The target is the molybdopterin synthase catalytic subunit from Pseudomonadota.

Target sequence: MILVQEADFDTAALTAGLRAKAGSQAGALVTFTGYVRDYAPGQATETLYLEHYPGMCERELEAIARRARERWQLAGTVIAHRIGALPREDQIVFVAAASAHRGDAFQACEFMIDALKTRAPFWKRETLADGNRFWVQQRVEDDTRTHAWEENKDKP

Starting binder sequence: HHHHLSAEELSKLLEALEKELKKFIKKYDDGELTPEQFLKKMREFRRIAQDYMAKGDVTEENEKKLEKIKEMFKEYYQKFFEKNR

The two are predicted to dock like this:
């Protein structure tokens, strides 16, 4: 399941839906929820703005989830991602993977999180509580993690 | 190398990026790239533009230059979807 929307999502409902779809063979379900956090100590983030071209975000997220399902034995996957203006402390993204084995569920969830941080086609801007606005820079560690997955793409 | 960019430096880099983006898109239009190669490079161009904006003095003029680049992305993503439906 891929959701791209401005409105908030319900992680409990998404988890329950994945559990129901995965069925009795899925012994493990791993989730990740990303939130808007403060930019720095003493400088609260007021708003995170995520802009994308309609259809491209959904396409890239579906490709990520498909690559995860091809690489690991998964009973199901979820990526729910918000777009537009996100207030401080709001949910940004929910990623989940269900599998018969916890190792596959953990690795697939981590892979999808790392991949979306580098491949998801968002223009990112933040406004701080003091009104200062800035463009978000890609983190070097995100590139490193994505590269590591590409080097090991054929490993169980 | 974390270097702050003046408004003039940012302006020149955005103009150069726009020119490189136009050349790249022409290669795709001419059939010189696979869909995967095109999308990978488009992700790189977006990242470079956003990093320039993160490192530089953002002026109204430079925001307008970024908007031109964004419109190029919108136009070519739409062409990409129509071509690869």
């Amino acid at each position: 399941m891929i959701l791209v929307q401005e409105a908030d999502f319900d992680t409990a409902a998404l988890t329950a839906g994945l559990r129901a779809k995965a069925g009795s063979q899925a012994g493990a379900l791993v989730t990740f929820t990303g939130y808007v956090r403060d930019y720095a100590p003493g400088q609260a983030t007021e708003t995170l703005y995520l802009e994308h071209y309609p259809g491209m975000c959904e396409r890239e997220l579906e490709a990520i989830a498909r690559r995860a399902r091809e690489r690991w034995q998964l009973a199901g996957t979820v990526i729910a991602h918000r777009i537009g203006a996100l207030p401080r402390e709001d949910q940004i993204v929910f990623v989940a993977a269900a599998s018969a084995h916890r190792g596959d569920a953990f690795q697939a969830c981590e892979f999808m999180i790392d991949a979306l941080k580098t491949r998801a086609p968002f223009w990112k801007r933040e406004t701080l509580a003091d009104g200062n606005r800035f463009w978000v820079q890609q983190r070097v560690e995100d590139d490193t993690r994505t590269h590591a997955w590409e080097e090991n793409k054929d490993k169980p | 190398h974390h270097h702050h960019l003046s408004a003039e430096e940012l302006s020149k880099l955005l103009e150069a990026l726009e020119k490189e983006l136009k050349k790249f898109i022409k290669k795709y239009d001419d059939g010189e790239l696979t869909p995967e190669q095109f999308l990978k490079k488009m992700r790189e161009f977006r990242r470079i533009a956003q990093d320039y904006m993160a490192k530089g003095d953002v002026t109204e003029e430079n925001e307008k230059k970024l908007e031109k680049i964004k419109e190029m992305f919108k136009e070519y993503y739409q062409k990409f979807f129509e071509k690869n439906r």

All structures described here, and all gains, losses and unchanged outcomes, are computed rather than measured.

## Step 1

With the binder mutations Arg47→Asn + Phe80→Leu, predicted affinity falls, so the starting design remains the parent, the best design so far. Asn47 still lies against target Gln138 but lacks arginine's salt bridge to target Asp143, and Leu80 loses phenylalanine's contact with target Arg59. Either shortened side chain could be responsible.

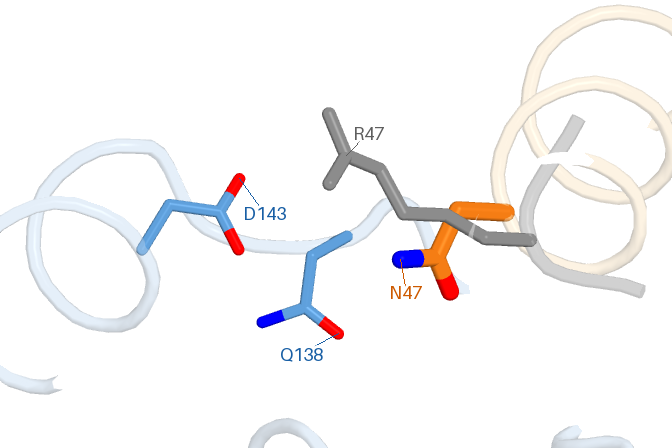
Arg47→Asn beside target Gln138 and Asp143, with the old side chain gray, the new one orange and target residues blue. Only one of the repeated predictions is pictured each time, with dashes for its possible hydrogen bonds; the description keeps to bonds found in a majority of the models.

## Step 2

Lys74→Arg + Gln78→Pro leaves predicted affinity about the same, and the parent is kept. Arg74 rests on target Tyr53, as lysine does, and adds a salt bridge to target Glu51. Position 78 makes no lasting target contact, although proline might offset a gain by straining helix 3.

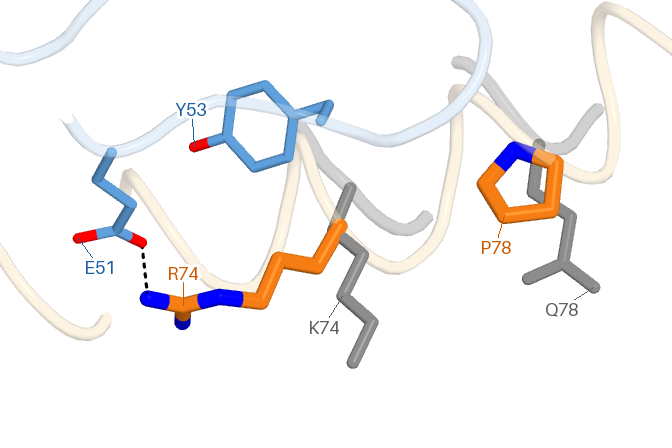
Lys74→Arg + Gln78→Pro, with target Glu51 and Tyr53.

## Step 3

Arg47→Lys + Tyr77→Arg makes the design far less likely to bind, by the model, and is discarded. In the parent, Arg47 pairs with target Asp143, and Tyr77 covers target Tyr53 and Met56. The variant cannot be placed reliably, so its contacts are unknown, but a charge may suit that largely nonpolar patch poorly.

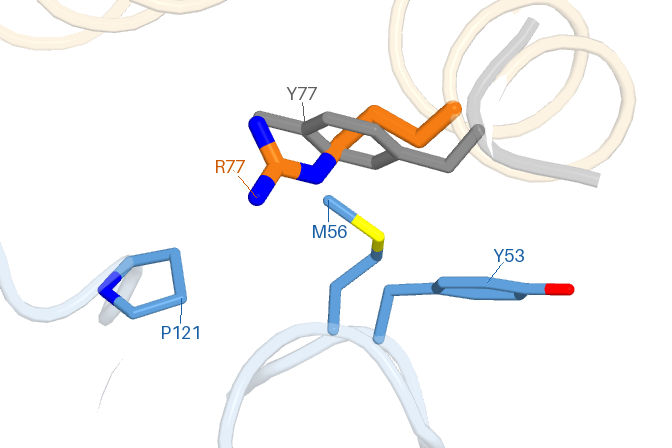
Tyr77→Arg, with target Tyr53, Met56 and Pro121.

## Step 4

Arg46→Ile + Lys74→Gly + Tyr77→Phe + Phe81→Leu raises predicted affinity, and this variant becomes the parent. On helix 2, Ile46 gives up a hydrogen bond to the backbone of target Ala120 and sits against target Tyr53 and Trp123. On helix 3, Phe77 adds contact with target Gly55, while Gly74 and Leu81 only graze the surface. More hydrophobic packing around Tyr53 may help, though no single mutation can be credited.

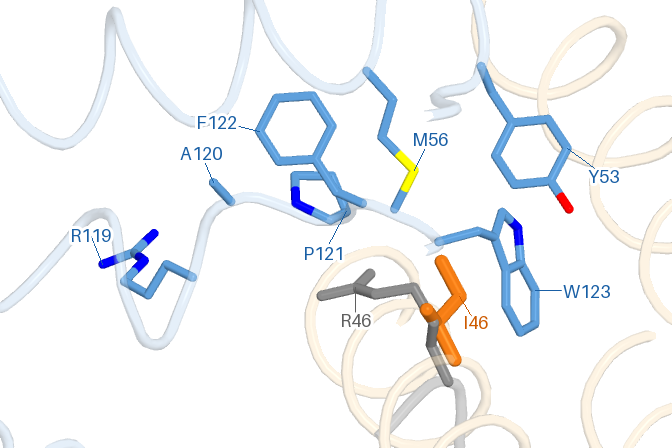
Arg46→Ile, with target Tyr53, Ala120, Pro121 and Trp123.

## Step 5

With Ile46→Tyr + Leu81→Gln, predicted affinity falls sharply, and the parent stands. Tyr46 lies along target Pro121, Phe122 and Trp123 and hydrogen-bonds to the Phe122 backbone, but binder positions 46 and 77 both lose target Tyr53. Gln81, like leucine, makes only marginal contact. The bulky ring at 46 may disturb packing by more than its hydrogen bond repays.

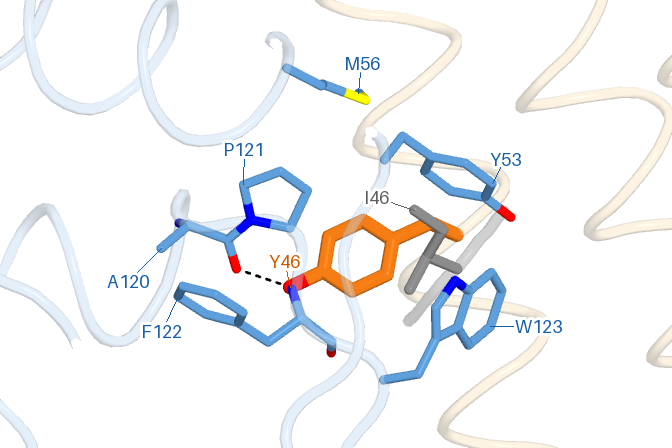
Ile46→Tyr, with target Tyr53, Pro121, Phe122 and Trp123.

## Step 6

Val58→Thr + Phe73→Ile is more likely to bind, by the model, and both mutations are carried forward. Binder loop residue 58 shifts from brushing target Trp135 to brushing Arg125. Ile73, on helix 3, keeps target Tyr53 but loses Trp123. These contacts do not explain the gain.

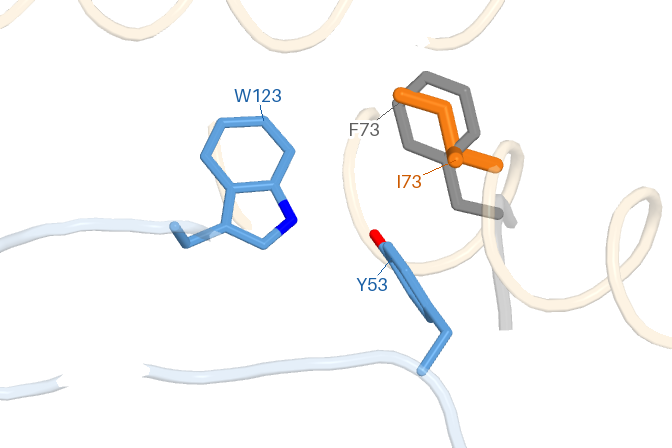
Phe73→Ile, with target Tyr53 and Trp123.

## Step 7

Lys55→Asn + Leu81→Pro brings a large fall in predicted affinity and is dropped. Binder position 55 stays at the fringe of target Gln137. Leu81, which in this parent meets target Gly55 and Met56, gives way to a proline that scarcely reaches target Arg59, and binder Phe80 loses its own contact with that arginine. Proline may distort the end of helix 3.

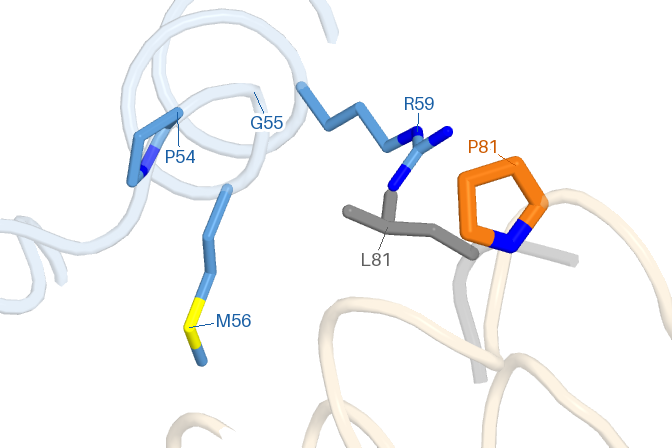
Leu81→Pro, with target Pro54, Gly55, Met56 and Arg59.

## Step 8

Gln50→Asn + Lys70→His + Phe77→Gln + Asn84→Ser is much less likely to bind, by the model, and is not retained. The shorter Asn50 keeps a hydrogen bond to the target Phe122 backbone but loses target Lys124 and Trp135. His70 replaces the salt bridge to target Glu51 with a hydrogen bond, Gln77 loses target Pro121, and Ser84 loses a backbone hydrogen bond to target Arg59. The losses plausibly add up.

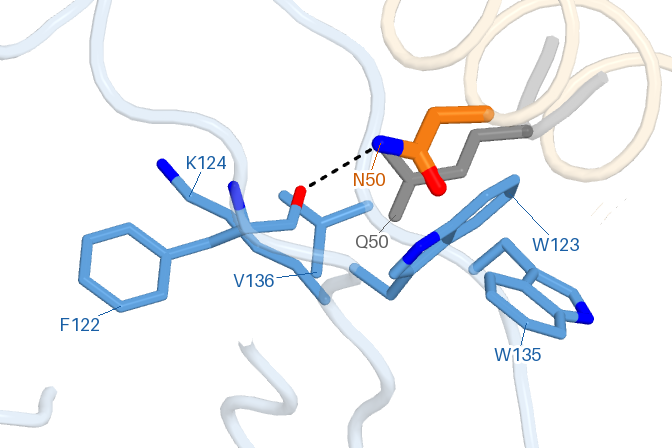
Gln50→Asn, with target Phe122, Trp123, Lys124 and Trp135.

## Step 9

After Ile46→Arg + Ile73→Met + Gly74→Arg + Phe77→Tyr, predicted affinity is essentially unchanged, and the parent stays. Arg46 keeps target Pro121 and Trp123 and hydrogen-bonds to the Phe122 backbone. Met73 reaches target Trp123 and Arg74 leans on target Tyr53, while Tyr77 loses Pro121. The cost of ordering long, flexible side chains may cancel the added contacts.

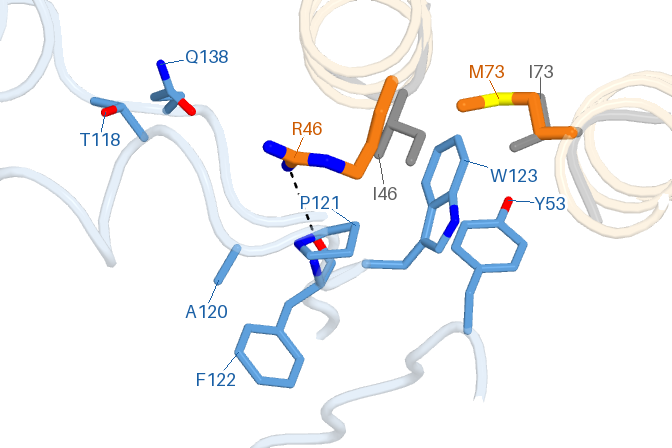
Ile46→Arg + Ile73→Met, with target Tyr53, Pro121, Phe122 and Trp123.

## Step 10

Gln50→Leu + Leu81→Asn is about as likely to bind as the parent, by the model, and is not adopted. Leu50 forfeits the hydrogen bonds to the target backbone but stays against target Trp123 and Trp135. Asn81 trades packing on target Gly55 and Met56 for a hydrogen bond to Arg59. Nonpolar contact with the tryptophans may make up for glutamine's hydrogen bonds, or Asn81 may compensate.

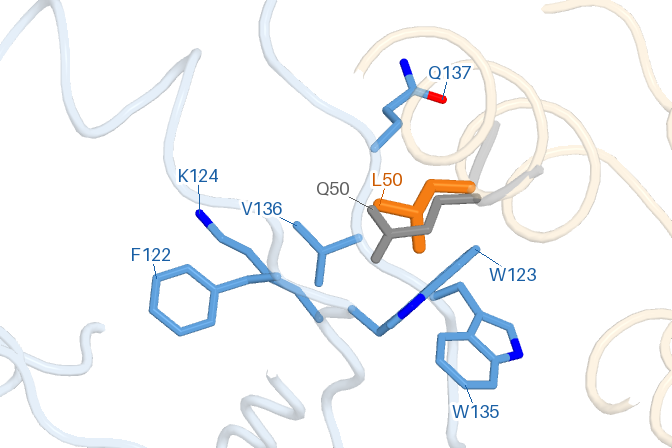
Gln50→Leu, with target Phe122, Trp123, Lys124 and Trp135.

## Step 11

With Arg47→Leu + Lys70→Tyr, predicted affinity falls steeply, and the parent is kept. There, Arg47 touches target Gln138, while Lys70 pairs its charge with target Glu51 and lays its carbon chain on Trp123. The variant yields no trustworthy complex. Tyrosine cannot supply that salt bridge, a plausible cause, although Leu47 may contribute.

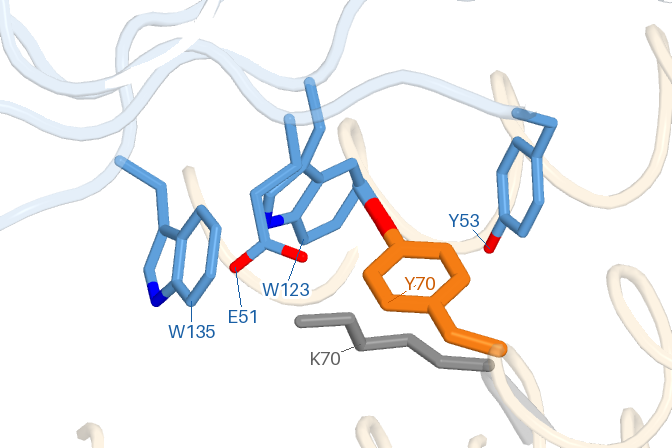
Lys70→Tyr, with target Glu51, Tyr53, Trp123 and Trp135.

## Step 12

Ile46→Met + Thr58→Met + Glu63→Tyr + Gly74→Arg has little effect on predicted affinity and is set aside. Met46 extends its packing to target Tyr53 and Phe122, Arg74 also meets Tyr53, and Met58 only skims target Trp135. Tyr63 loses glutamate's salt bridge to target Arg125, which may cancel the benefit of broader packing.

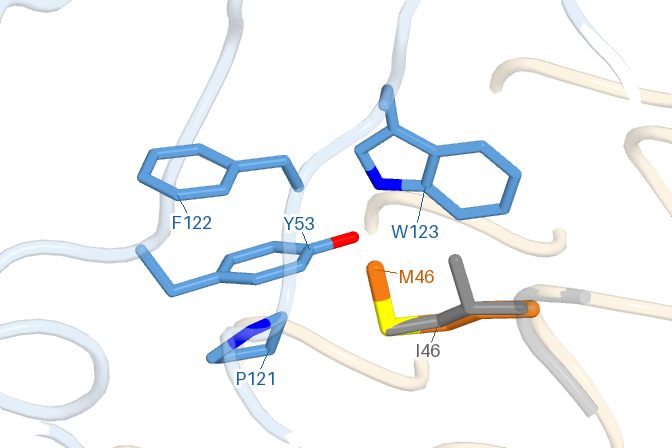
Ile46→Met, with target Tyr53, Pro121, Phe122 and Trp123.

## Step 13

With Ala54→Arg + Leu66→Val, predicted affinity holds roughly level, and neither mutation is kept. Arg54 touches target Trp135 and Gln137 just as alanine does, so its length finds no new partner. The smaller Val66 retains target Trp123 but no longer reaches Trp135, a loss that appears tolerable in this pairing.

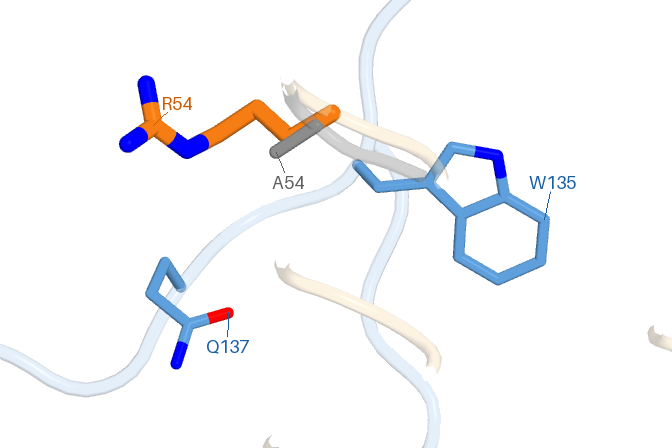
Ala54→Arg, with target Trp135 and Gln137.

## Step 14

Leu39→Arg + Ile46→Phe + Gln50→Trp + Arg85→Glu makes binding far less likely, by the model, and is discarded. In the parent, Leu39 and Arg85 are peripheral, whereas Ile46 and Gln50 sit directly against target Trp123. Large rings at both central positions may overcrowd the interface, but no dependable binding geometry emerges to confirm this.

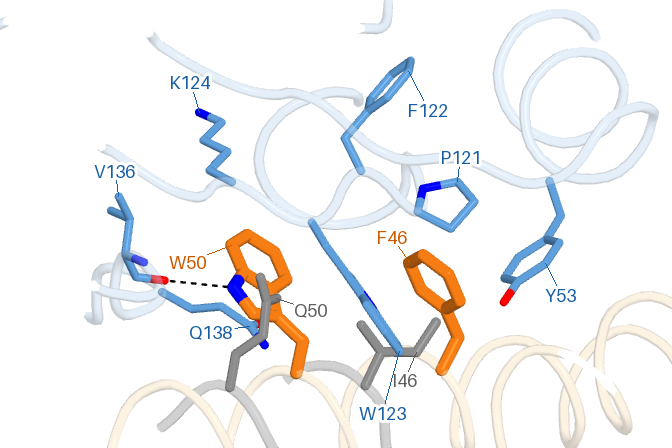
Gln50→Trp + Ile46→Phe, with target Tyr53, Pro121, Phe122, Trp123 and Lys124.

## Step 15

Ala7→Ser + Lys41→Met + Ile46→Pro + Gly74→Lys lowers predicted affinity greatly, leaving the parent in place. Binder positions 7 and 41 have no stable target contact, and Lys74 gains packing on target Tyr53. Pro46 keeps target Trp123 but loses Pro121. It is the likeliest cause, since proline lacks the backbone NH needed for regular hydrogen bonding within helix 2.

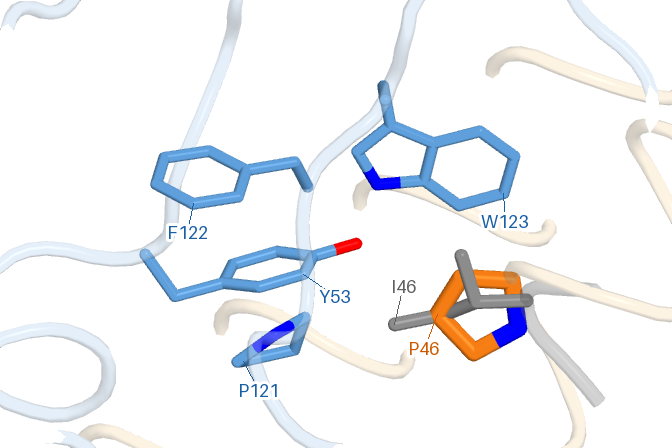
Ile46→Pro, with target Tyr53, Pro121, Phe122 and Trp123.

## Step 16

Leu66→Ile + Ile73→Val produces no clear change in predicted affinity, and the parent is retained. Ile66 still spans target Trp123 and Trp135, and Val73 still meets target Tyr53. Both sites seem to accept branched aliphatic side chains of somewhat different shapes.

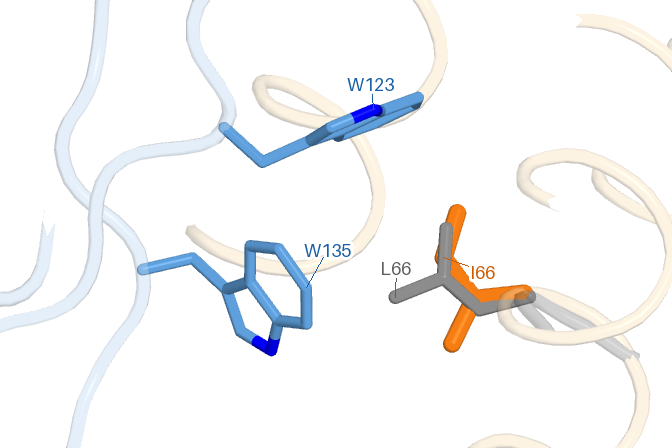
Leu66→Ile, with target Trp123 and Trp135.

## Step 17

With His1→Ser + Ile46→Met, predicted affinity rises, and the variant becomes the parent. Binder residue 1 has no persistent target contact in either form. Met46 keeps target Pro121 and Trp123 and adds Tyr53 and Phe122, while binder Ile73 gains Trp123. Flexible, unbranched methionine probably fits among these rings better than isoleucine, a benefit that the other mutations in step 12 may mask.

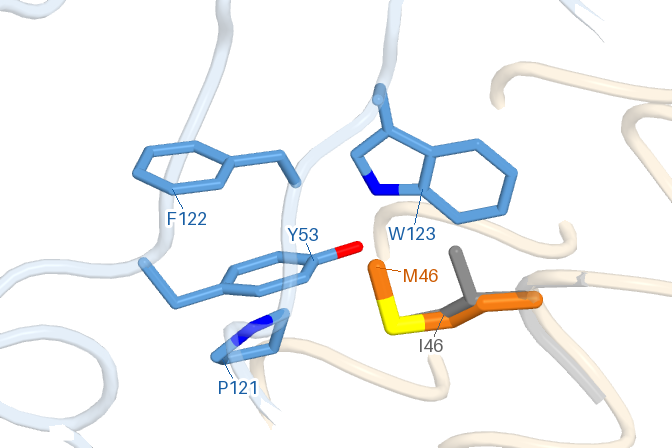
Ile46→Met, with target Tyr53, Pro121, Phe122 and Trp123.

## Step 18

Arg43→Asp + Lys55→Ser + Lys70→Phe + Gly74→Trp is far less likely to bind, by the model, and is not carried forward. The parent's Arg43 and Lys70 form salt bridges with target Glu60 and Glu51, respectively, while its Lys55 and Gly74 hardly engage. The variant has no reliable placement. Removing both bridges, and putting a negative charge near Glu60, could account for this.

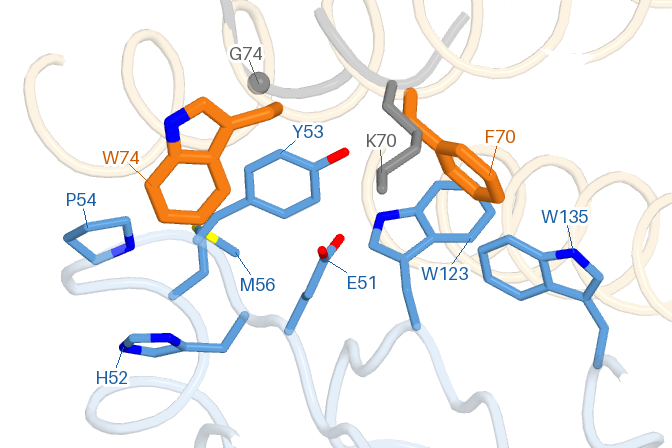
Gly74→Trp + Lys70→Phe, with the variant laid onto the parent's pose beside target Glu51, Tyr53, Pro54 and Trp123.

## What the target favors

The best design overall is that of step 17, with predicted affinity far above the start and a confidently modelled interface. It carries His1→Ser + Arg46→Met + Val58→Thr + Phe73→Ile + Lys74→Gly + Tyr77→Phe + Phe81→Leu.

Final binder sequence: SHHHLSAEELSKLLEALEKELKKFIKKYDDGELTPEQFLKKMREFMRIAQDYMAKGDTTEENEKKLEKIKEMIGEYFQKFLEKNR

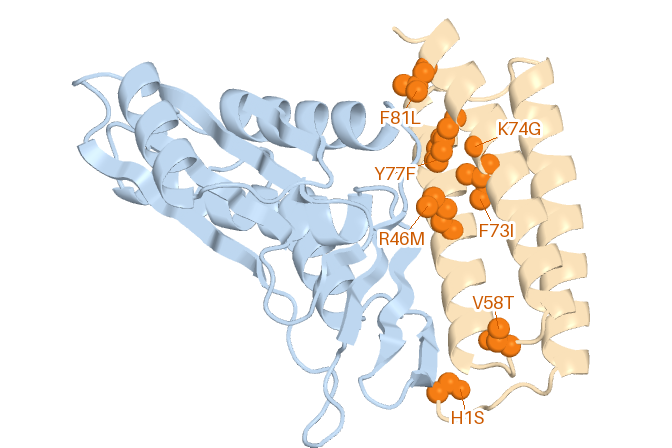
The final complex, with the target pale blue, the binder pale orange and side chains that differ from the start as orange spheres.

The predictions favor a hydrophobic face on binder helices 2 and 3 that covers target Tyr53, Met56, Pro121, Trp123 and Trp135. It is built from methionine at 46, aliphatic residues at 66 and 73 and an aromatic ring at 77, with Phe80 and Leu81 at the edge. At 50, glutamine hydrogen-bonds to the target backbone, though leucine appears tolerated. Binder positions 54 and 74 accept either a tiny residue or arginine.

Around this face, the predictions favor complementary charges: binder Lys70 with target Glu51, binder Arg43 with target Glu60, binder Glu63 with target Arg125, and binder Glu36 with target Arg67 and Arg119.

They disfavor replacing binder Lys70 or Arg47, aromatic rings at 46, proline at 46 or 81, asparagine or tryptophan at 50, and arginine or glutamine at 77. Each of these appears only alongside other mutations, so its individual cost remains an inference.